Q: The target is a periplasmic binding protein from Enterobacterales: MSWEEWPLGISSGRYDAALVNIAVTEDRKKKYDFATYRTDSLAFSVRENSPIRQIHDARDLSGLKVVVGSGTNQERILLDWNAQNKRQHLPEATPVYLTDDAAVNLALLSGRVDVLFGPQAAASYKAALTGQTRVVGLGPKLAQVAVTTKKGNGLVYALQAALNSSIKNGTYQQVMTRWGEQKEAVTVSQVNPPGITY

The starting binder is a nanobody: QVQLQESGGGLVQAGGSLRLSCAASGTDFIIIWSGWYRQAPGKERELVASIHITGSIDYADSVKGRFTISRDNAKNTVYLQMNSLKPEDTAVYYCAVIARGLTPYSGSQLYWGQGTQVTVSS

Predicted structure:
């Protein structure tokens, strides 16, 4: 199931659950149920030789070309920061929608785009693996990432129970360690915790 | 704190040239972004040209090919070379700078100059 497919796939009943890195938001809680399985932070990455030292707030992105995924929380954050910059008479950042990882890397390394804004774990791994990029800042909000079900059908509680069972028996920790996500681990799966507001 | 001093405005005949300067002064800062804005009477302020620390430069369509933004990092000064000036370029020109402190995770701040008048007679 792709990022583009998950809303219709769940609402139509084609799929019972989605695990495509869906962050809990208050708007989404109106339509879906969530059982959390990790936290997530977002990161800004630049090519190693970029003069950009830090990205801390909206003004730091003014006038830059920023790769984001369509329909993602990082896109919503970028658009909110653009609105802040516009209110201060600053140029907006230009979102760049590239889906192919090799194309993103080439655009970033060539300087055709300035910044990649996406999941912190992926950004940190690429930086360590290649030495060609570096993380220069974190996004403003920590997300809770959850398995997502149709609202009200009760499946979310079975998924919460399965997640909590895997936490108790050590399987969850083994999986999190295998993928290098130990710092994003939760100690308990929560159903419909407080979500991001936009 | 950063202070901006603009210079180089004045009266010029159509077809002429002017060079605006904006010198930034203060302690322990780095300029991330510099821009020139203009505001004609009865009109909203518009961004004319900008230069980012990355070297990225943008121009308003109305000035492309005629205006050139540049900077001298050693002097913390940004320039706007205005060639082939037209009466519709008449405005108050403002320098704006985004700067941050040298400490890690310092926030950035937007600073404005006082403005310098450019008048292009036909």
């Amino acid at each position: 199931m792709s990022w583009e497919e998950w809303p219709l796939g769940i609402s139509s009943g084609r799929y019972d659950a989605a695990l495509v890195n869906i962050a809990v938001t208050e708007d989404r809680k109106k339509k879906y149920d969530f059982a959390t399985y990790r936290t997530d932070s977002l990161a800004f990455s630049v090519r190693e030789n970029s003069p950009i030292r830090q990205i801390h707030d909206a003004r730091d992105l003014s006038g830059l070309k920023v790769v984001v995924g369509s329909g993602t929380n990082q896109e919503r954050i970028l658009l909110d920061w653009n609105a802040q910059n516009k209110r201060q008479h600053l140029p907006e950042a230009t979102p760049v929608y590239l889906t192919d990882d090799a194309a993103v890397n080439l655009a970033l390394l060539s300087g055709r785009v300035d910044v990649l804004f996406g999941p912190q774990a992926a950004a940190s791994y690429k930086a360590a693996l290649t030495g060609q990029t570096r993380v220069v800042g974190l996004g403003p909000k920590l997300a809770q990432v959850a398995v997502t079900t149709k609202k009200g059908n009760g499946l979310v509680y079975a998924l919460q129970a399965a997640l909590n069972s895997s936490i108790k028996n050590g399987t969850y920790q083994q999986v999190m360690t295998r993928w290098g996500e130990q710092k994003e681990a939760v100690t308990v799966s929560q159903v419909n915790p407080p979500g991001i507001t936009y | 704190q950063v202070q901006l001093q603009e210079s180089g405005g004045g009266l010029v005949q159509a077809g002429g040239s002017l060079r605006l300067s904006c010198a930034a002064s203060g302690t322990d800062f780095i300029i991330i972004w510099s821009g020139w804005y203009r505001q004609a009477p009865g009109k909203e302020r518009e961004l004319v040209a900008s230069i980012h620390i990355t070297g990225s430069i943008d121009y308003a369509d109305s000035v492309k090919g005629r205006f050139t933004i540049s900077r001298d990092n050693a002097k913390n000064t940004v320039y706007l070379q205005m060639n082939s000036l037209k009466p519709e370029d008449t405005a108050v020109y403002y320098c704006a700078v985004i700067a941050r402190g040298l400490t890690p995770y310092s926030g950035s701040q937007l600073y404005w100059g006082q403005g310098t008048q450019v008048t292009v007679s036909s």

How does it sit on the target?

A: All structures and outcomes here are computed predictions, untested by experiment. Numbering runs sequentially along each chain, without an antibody scheme.

The binder's W33, in CDR1, rests on target L90 and P91. In its framework, L47 meets target P91, and Y37 lies against target H89 and hydrogen-bonds to its backbone. In CDR2, H52, I53 and T54 touch target L64, P51 and I52 respectively. In CDR3, I98 contacts target R59 and L90, L110 also meets that leucine, and S108 hydrogen-bonds to target D57, R59 and D60.

Q: The first candidate changes the binder's H to N at position 52 and T to S at position 103. H52 rests on target L64, and T103 grazes target Q54. Is there any binding penalty?

A: Yes, a large predicted one, so the starting design remains the parent sequence, the best so far. No reliable pose emerges, and this pair alone cannot show which substitution is responsible.

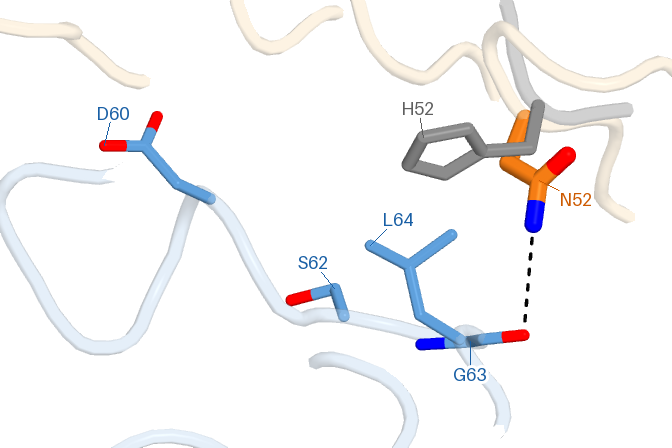
H to N at position 52 near target D60, S62, G63 and L64, with the old side chain gray, the new one orange and target residues blue. Dashes in these pictures mark polar contacts in a single prediction; the text counts only contacts that most of the models share.

Q: Could H to N at position 52 alone, at that contact with target L64, boost affinity?

A: No, predicted binding falls sharply, again without a reliable pose. This substitution is enough to do the damage, perhaps because asparagine cannot fill the space of the histidine ring.

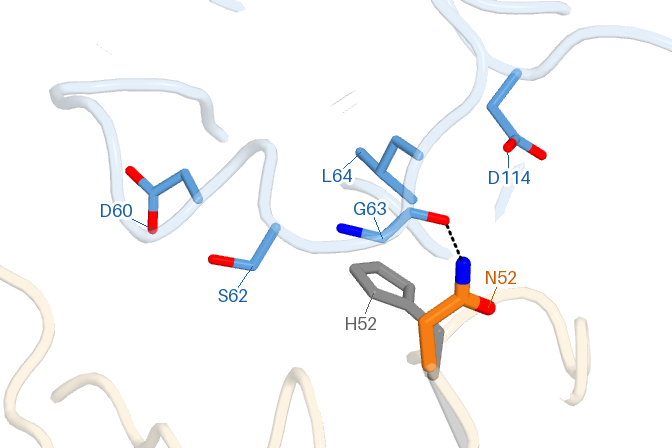
H to N at position 52, with target D60, S62, G63, L64 and D114.

Q: Does binding go down with T to V at position 54 and P to S at position 104? T54 touches target I52, while P104 brushes target Q54.

A: No, it is predicted to go up, and this becomes the parent sequence. V54 reaches target P51, I52 and L64, while S104 still only brushes target Q54. Binder S108 loses its hydrogen bond to target D57. Swapping threonine's hydroxyl for a methyl plausibly suits the nonpolar patch, though neither substitution is tested alone.

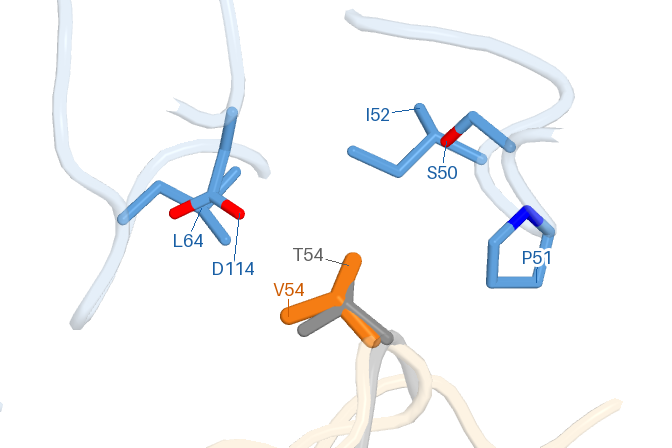
T to V at position 54, with target P51, I52 and L64.

Q: Is there a cost to Q to A at position 109 with L to I at position 110? Q109 skims target R59, and L110 leans on target L90.

A: None is predicted, and no bonus either, so the parent sequence stays. Both new residues keep those contacts, though binder W33 loses touch with target L90. Isoleucine seems an adequate nonpolar stand-in.

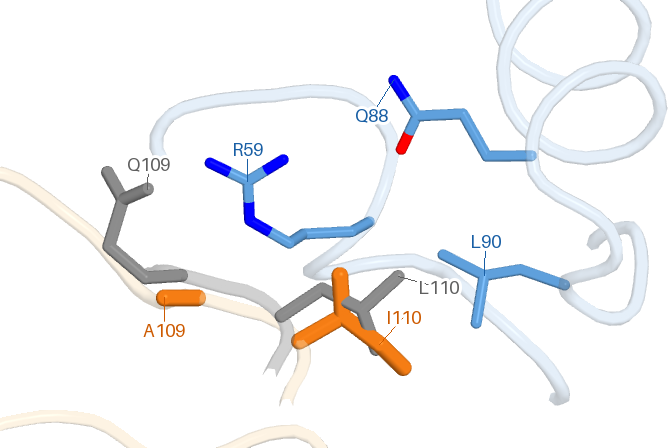
Q to A at position 109 and L to I at position 110, with target R59, Q88 and L90.

Q: Could S to R at position 56 with S to P at position 104 strengthen binding? The serines only graze target K65 and Q54 respectively.

A: Yes, modelled binding improves, and both enter the parent sequence. R56 forms a salt bridge with target D114, hydrogen-bonds to the backbone of target G111 and R112, and lies against target K65 despite their like charges. The restored P104 hardly touches the target, so arginine's network is the likelier cause, though this pair does not isolate it.

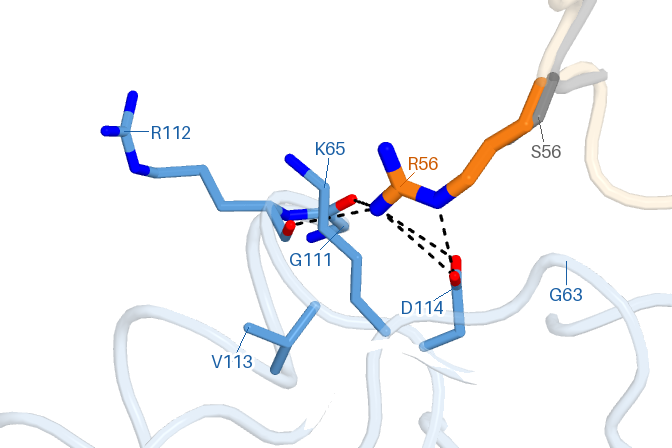
S to R at position 56, with target K65, G111, R112 and D114.

Q: Does binding drop with W to L at position 33, where tryptophan covers target L90 and P91?

A: Yes, it is predicted to drop, so W33 stays. Leucine touches only target P91, and is probably too small to span both residues as the broad indole ring does.

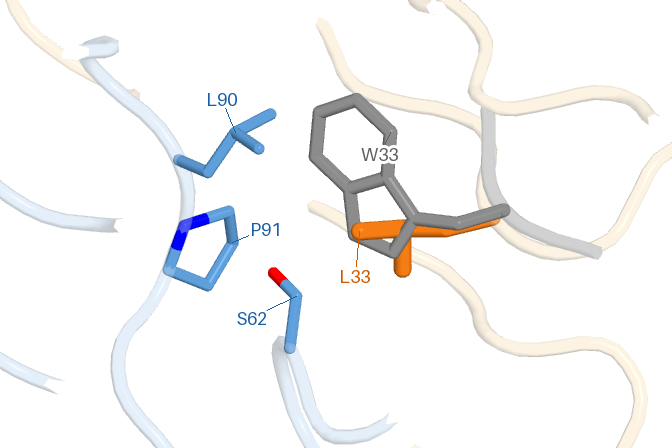
W to L at position 33, with target S62, L90 and P91.

Q: Any penalty from G to R at position 107, where glycine scarcely reaches target H56?

A: None; the prediction is a gain, and R107 joins the parent sequence. It lies against target H56, and binder S108 now nestles against target R59. The long side chain probably supplies contact surface that glycine lacks.

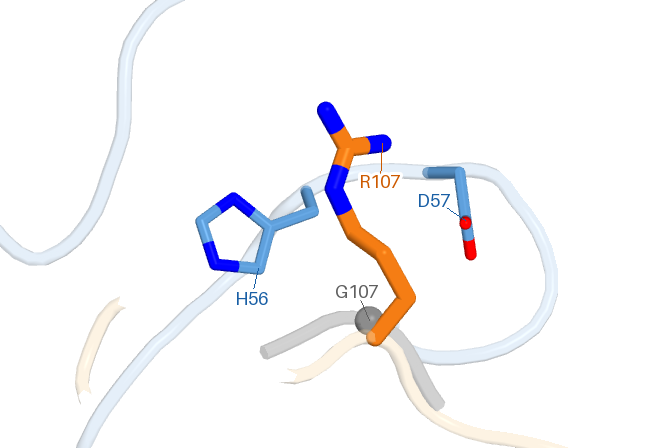
G to R at position 107, with target H56 and D57.

Q: Binder D58 has no lasting contact with the target. Could D to Y at position 58 raise affinity?

A: No, computed binding stays about level, and D58 is kept. Tyrosine finds no steady partner either, suggesting that this position lies outside the interface. Binder R107 gains a salt bridge to target D57, without evident benefit.

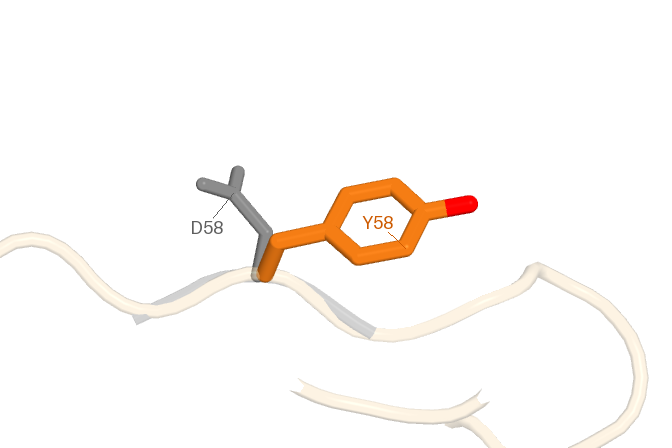
D to Y at position 58, with no target residue near enough to draw.

Q: Does binding weaken with R to Y at position 56 and L to D at position 110? R56 holds the network around target D114, and L110 meets target L90.

A: Yes, greatly in the prediction, and the candidate is dropped. There is no dependable pose to inspect. Losing the salt bridge and placing a charge beside a leucine could both contribute.

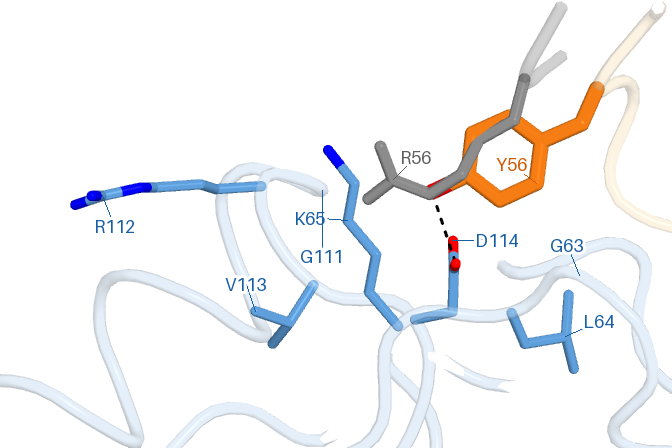
R to Y at position 56, with target K65, G111, R112 and D114.

Q: Is there a penalty for P to L at position 104? In the current parent sequence, the proline's backbone hydrogen-bonds to target Q54.

A: Neither a penalty nor a bonus is predicted, so P104 remains. Leucine keeps the bond, which presumably depends little on the side chain.

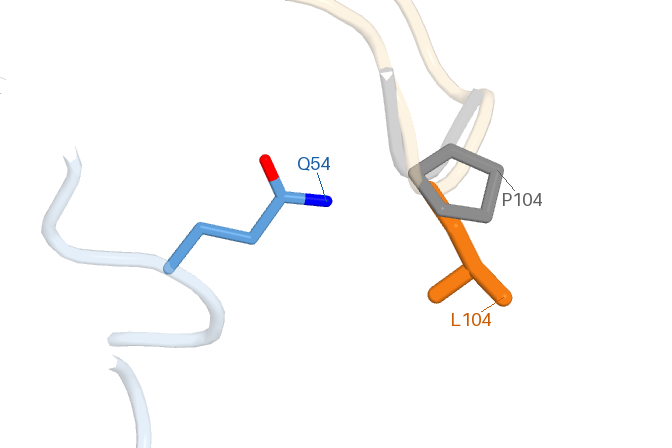
P to L at position 104, with target Q54.

Q: Could H to Q at position 52 with S to L at position 108 improve binding? H52 contacts target L64, while S108 hydrogen-bonds to target D60 and, through its own backbone, to target R59.

A: No, expected binding is far weaker, and neither is kept. The binder has no convincing placement. Losing the histidine ring may hurt, as may replacing a small hydrogen-bonding residue with a bulky nonpolar one.

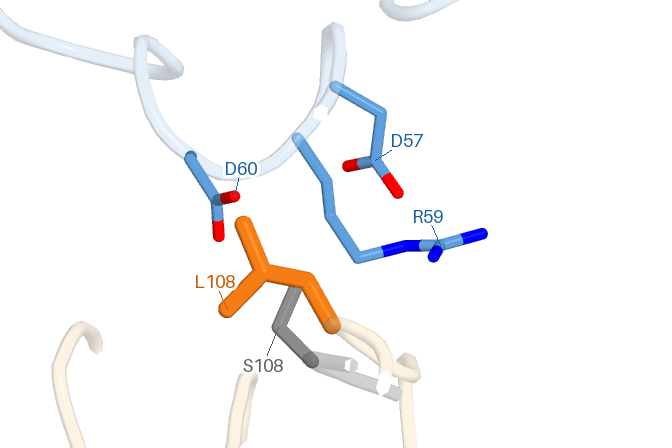
S to L at position 108, overlaid on the parent sequence's pose, with target D57, R59 and D60.

Q: Does binding fall with I to L at position 98 and S to E at position 108? I98 touches target R59 and L90, and S108 bonds to target R59 and D60.

A: Yes, modelled binding falls, so the parent sequence stands. L98 loses target L90. E108 keeps the backbone bond but brings its negative charge against target D60. Either could explain the decline, which comes despite binder R107 gaining a salt bridge to target D57 and binder W112 reaching target H89.

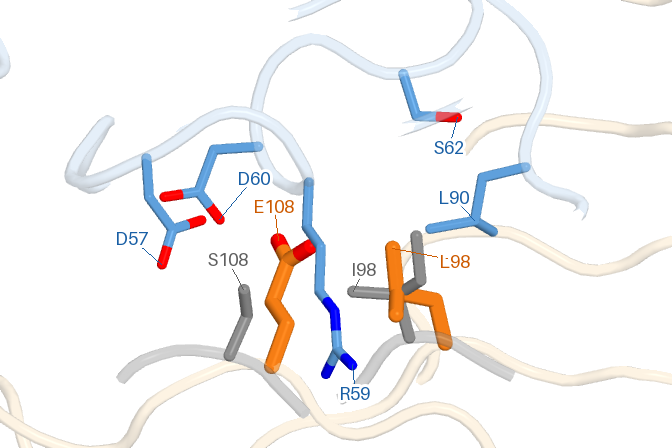
I to L at position 98 and S to E at position 108, with target R59, D60 and L90.

Q: Any cost from H to F at position 52 with R to L at position 107? The old residues rest on target L64 and H56 respectively.

A: Yes, a heavy predicted cost, and neither carries forward. L107 still touches target H56, but F52 shifts to target S62 and G63. Binder R56 trades its bonds to the backbone of target G111 and R112 for one to target G63, and binder S108 sits less snugly on target R59. Phenylalanine may disturb CDR2, though the two effects cannot be separated.

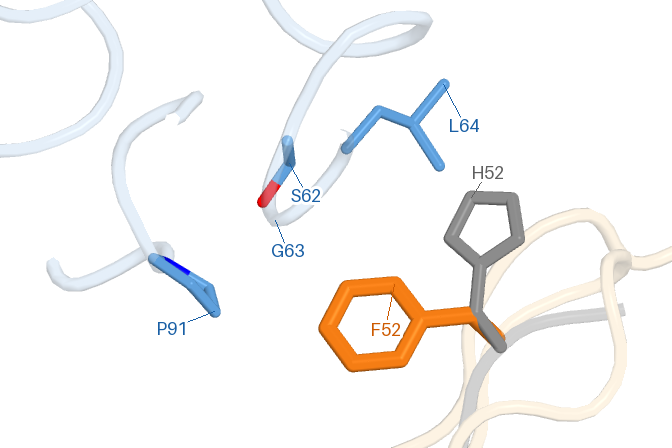
H to F at position 52, with target S62, G63, L64 and P91.

Q: Could R to H at position 107 with Q to K at position 109 boost binding? R107 lies on target H56, and Q109 skims target R59.

A: No, predicted binding is about unchanged, so the parent sequence stays. H107 keeps the contact with target H56 and hydrogen-bonds to target D57, while K109 still only skims target R59. Histidine appears to be a workable alternative at position 107.

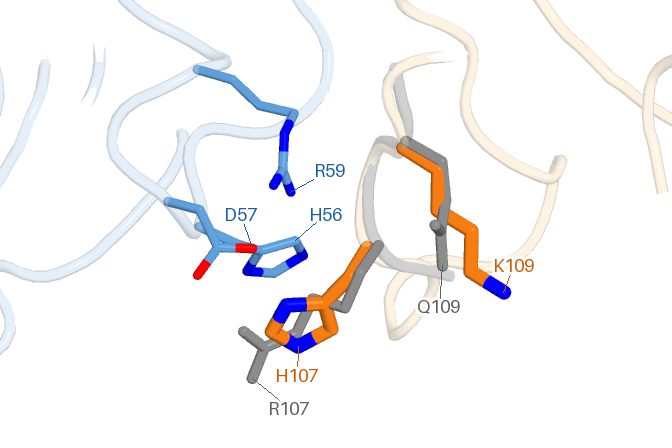
R to H at position 107 and Q to K at position 109, with target H56, D57 and R59.

Q: Does binding decline with R to L at position 56, where arginine engages target K65, G111, R112 and D114?

A: Yes, it is computed to decline, and R56 is retained. Leucine only grazes target G63, L64 and D114. It can form neither the salt bridge nor the side-chain hydrogen bonds, which likely explains the loss.

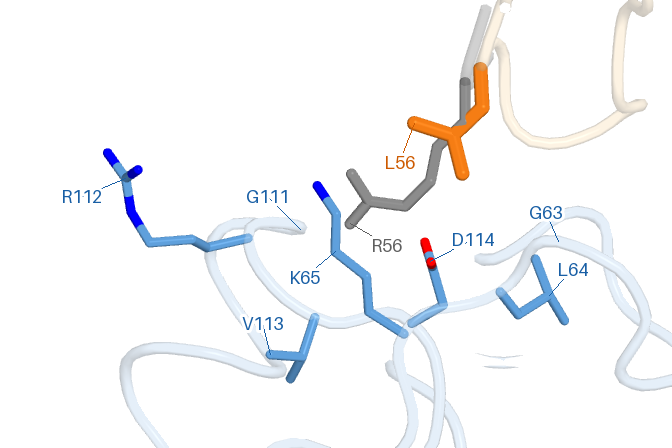
R to L at position 56, with target G63, L64, G111, R112 and D114.

Q: Is there a penalty for W to S at position 33 with L to I at position 110? Both old residues touch target L90, and W33 also covers target P91.

A: Yes, a penalty is predicted, and the candidate is set aside. S33 makes no stable contact, whereas I110 still meets target L90. Since isoleucine is tolerated in an earlier pair, the missing tryptophan is the likelier cause.

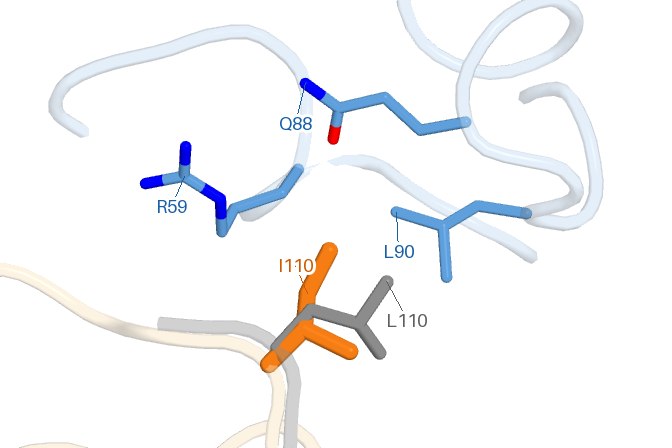
L to I at position 110, with target R59, Q88 and L90.

Q: Could T to D at position 103 with S to K at position 108 increase affinity? T103 has no steady contact, and S108 bonds to target R59 and D60.

A: No, predicted affinity drops steeply, so neither is adopted. D103 stays unengaged. K108 keeps the backbone bond to target R59, forms a salt bridge with target D60 and hydrogen-bonds to the backbone of target Q54. Binder Y105 gains contact with target Q54, while binder R107 leaves target H56. These contacts do not readily explain so large a loss.

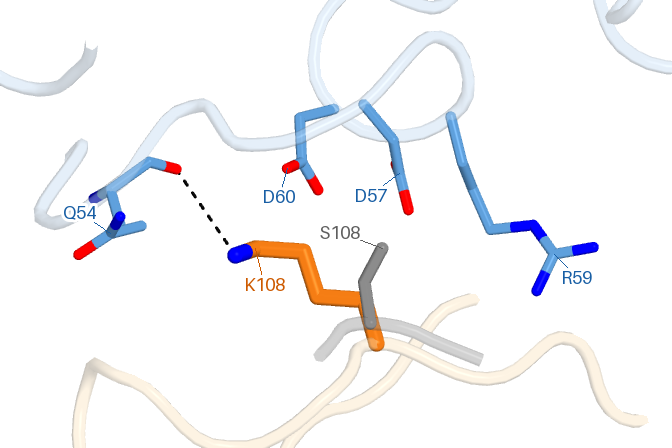
S to K at position 108, with target Q54, D57, R59 and D60.

Q: Does binding go down with V to Y at position 54 and S to Y at position 108? V54 sits among target P51, I52 and L64, and S108 against target R59 and D60.

A: Yes, far down in the prediction, and the parent sequence holds. No trustworthy pose appears. Tyrosine may be too bulky at either site, or both.

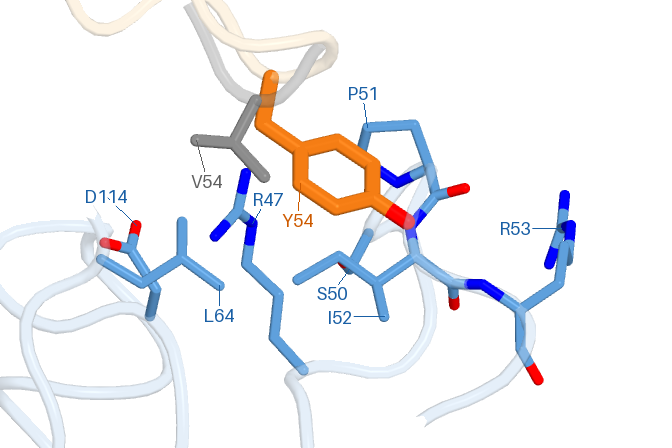
V to Y at position 54, overlaid on the parent sequence's pose, with target P51, I52 and L64.

Q: Which design comes out best overall?

A: It carries T to V at position 54, S to R at position 56 and G to R at position 107. Its predicted binding is far better than the starting design's, and its interface is modelled with confidence.

Its sequence is: QVQLQESGGGLVQAGGSLRLSCAASGTDFIIIWSGWYRQAPGKERELVASIHIVGRIDYADSVKGRFTISRDNAKNTVYLQMNSLKPEDTAVYYCAVIARGLTPYSRSQLYWGQGTQVTVSS

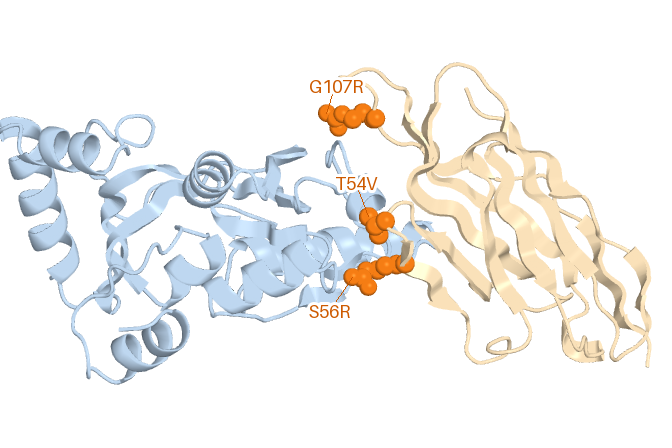
The whole final complex, with the target pale blue, the binder pale orange and side chains that differ from the start as orange spheres.

Q: What does this target want from a binder?

A: The predictions favor covering two nonpolar patches. Target P51, I52 and L64 take binder H52, I53 and a compact hydrophobic V54. The stretch from target H89 to P91 takes the binder's broad W33, supported by Y37, L47, I98 and leucine or isoleucine at position 110.

They also favor arginine at binder position 56, reaching target D114 and the nearby backbone, arginine or histidine at 107 against target H56, and a small serine at 108 beside target R59 and D60.

They argue against shrinking W33, replacing H52 or giving up the polar bonds of R56. Every candidate with a larger residue at 108 also fares worse, even with a new salt bridge, although each carries a second substitution. The changes tried at binder positions 58 and 109, and leucine at 104, offer no predicted gain.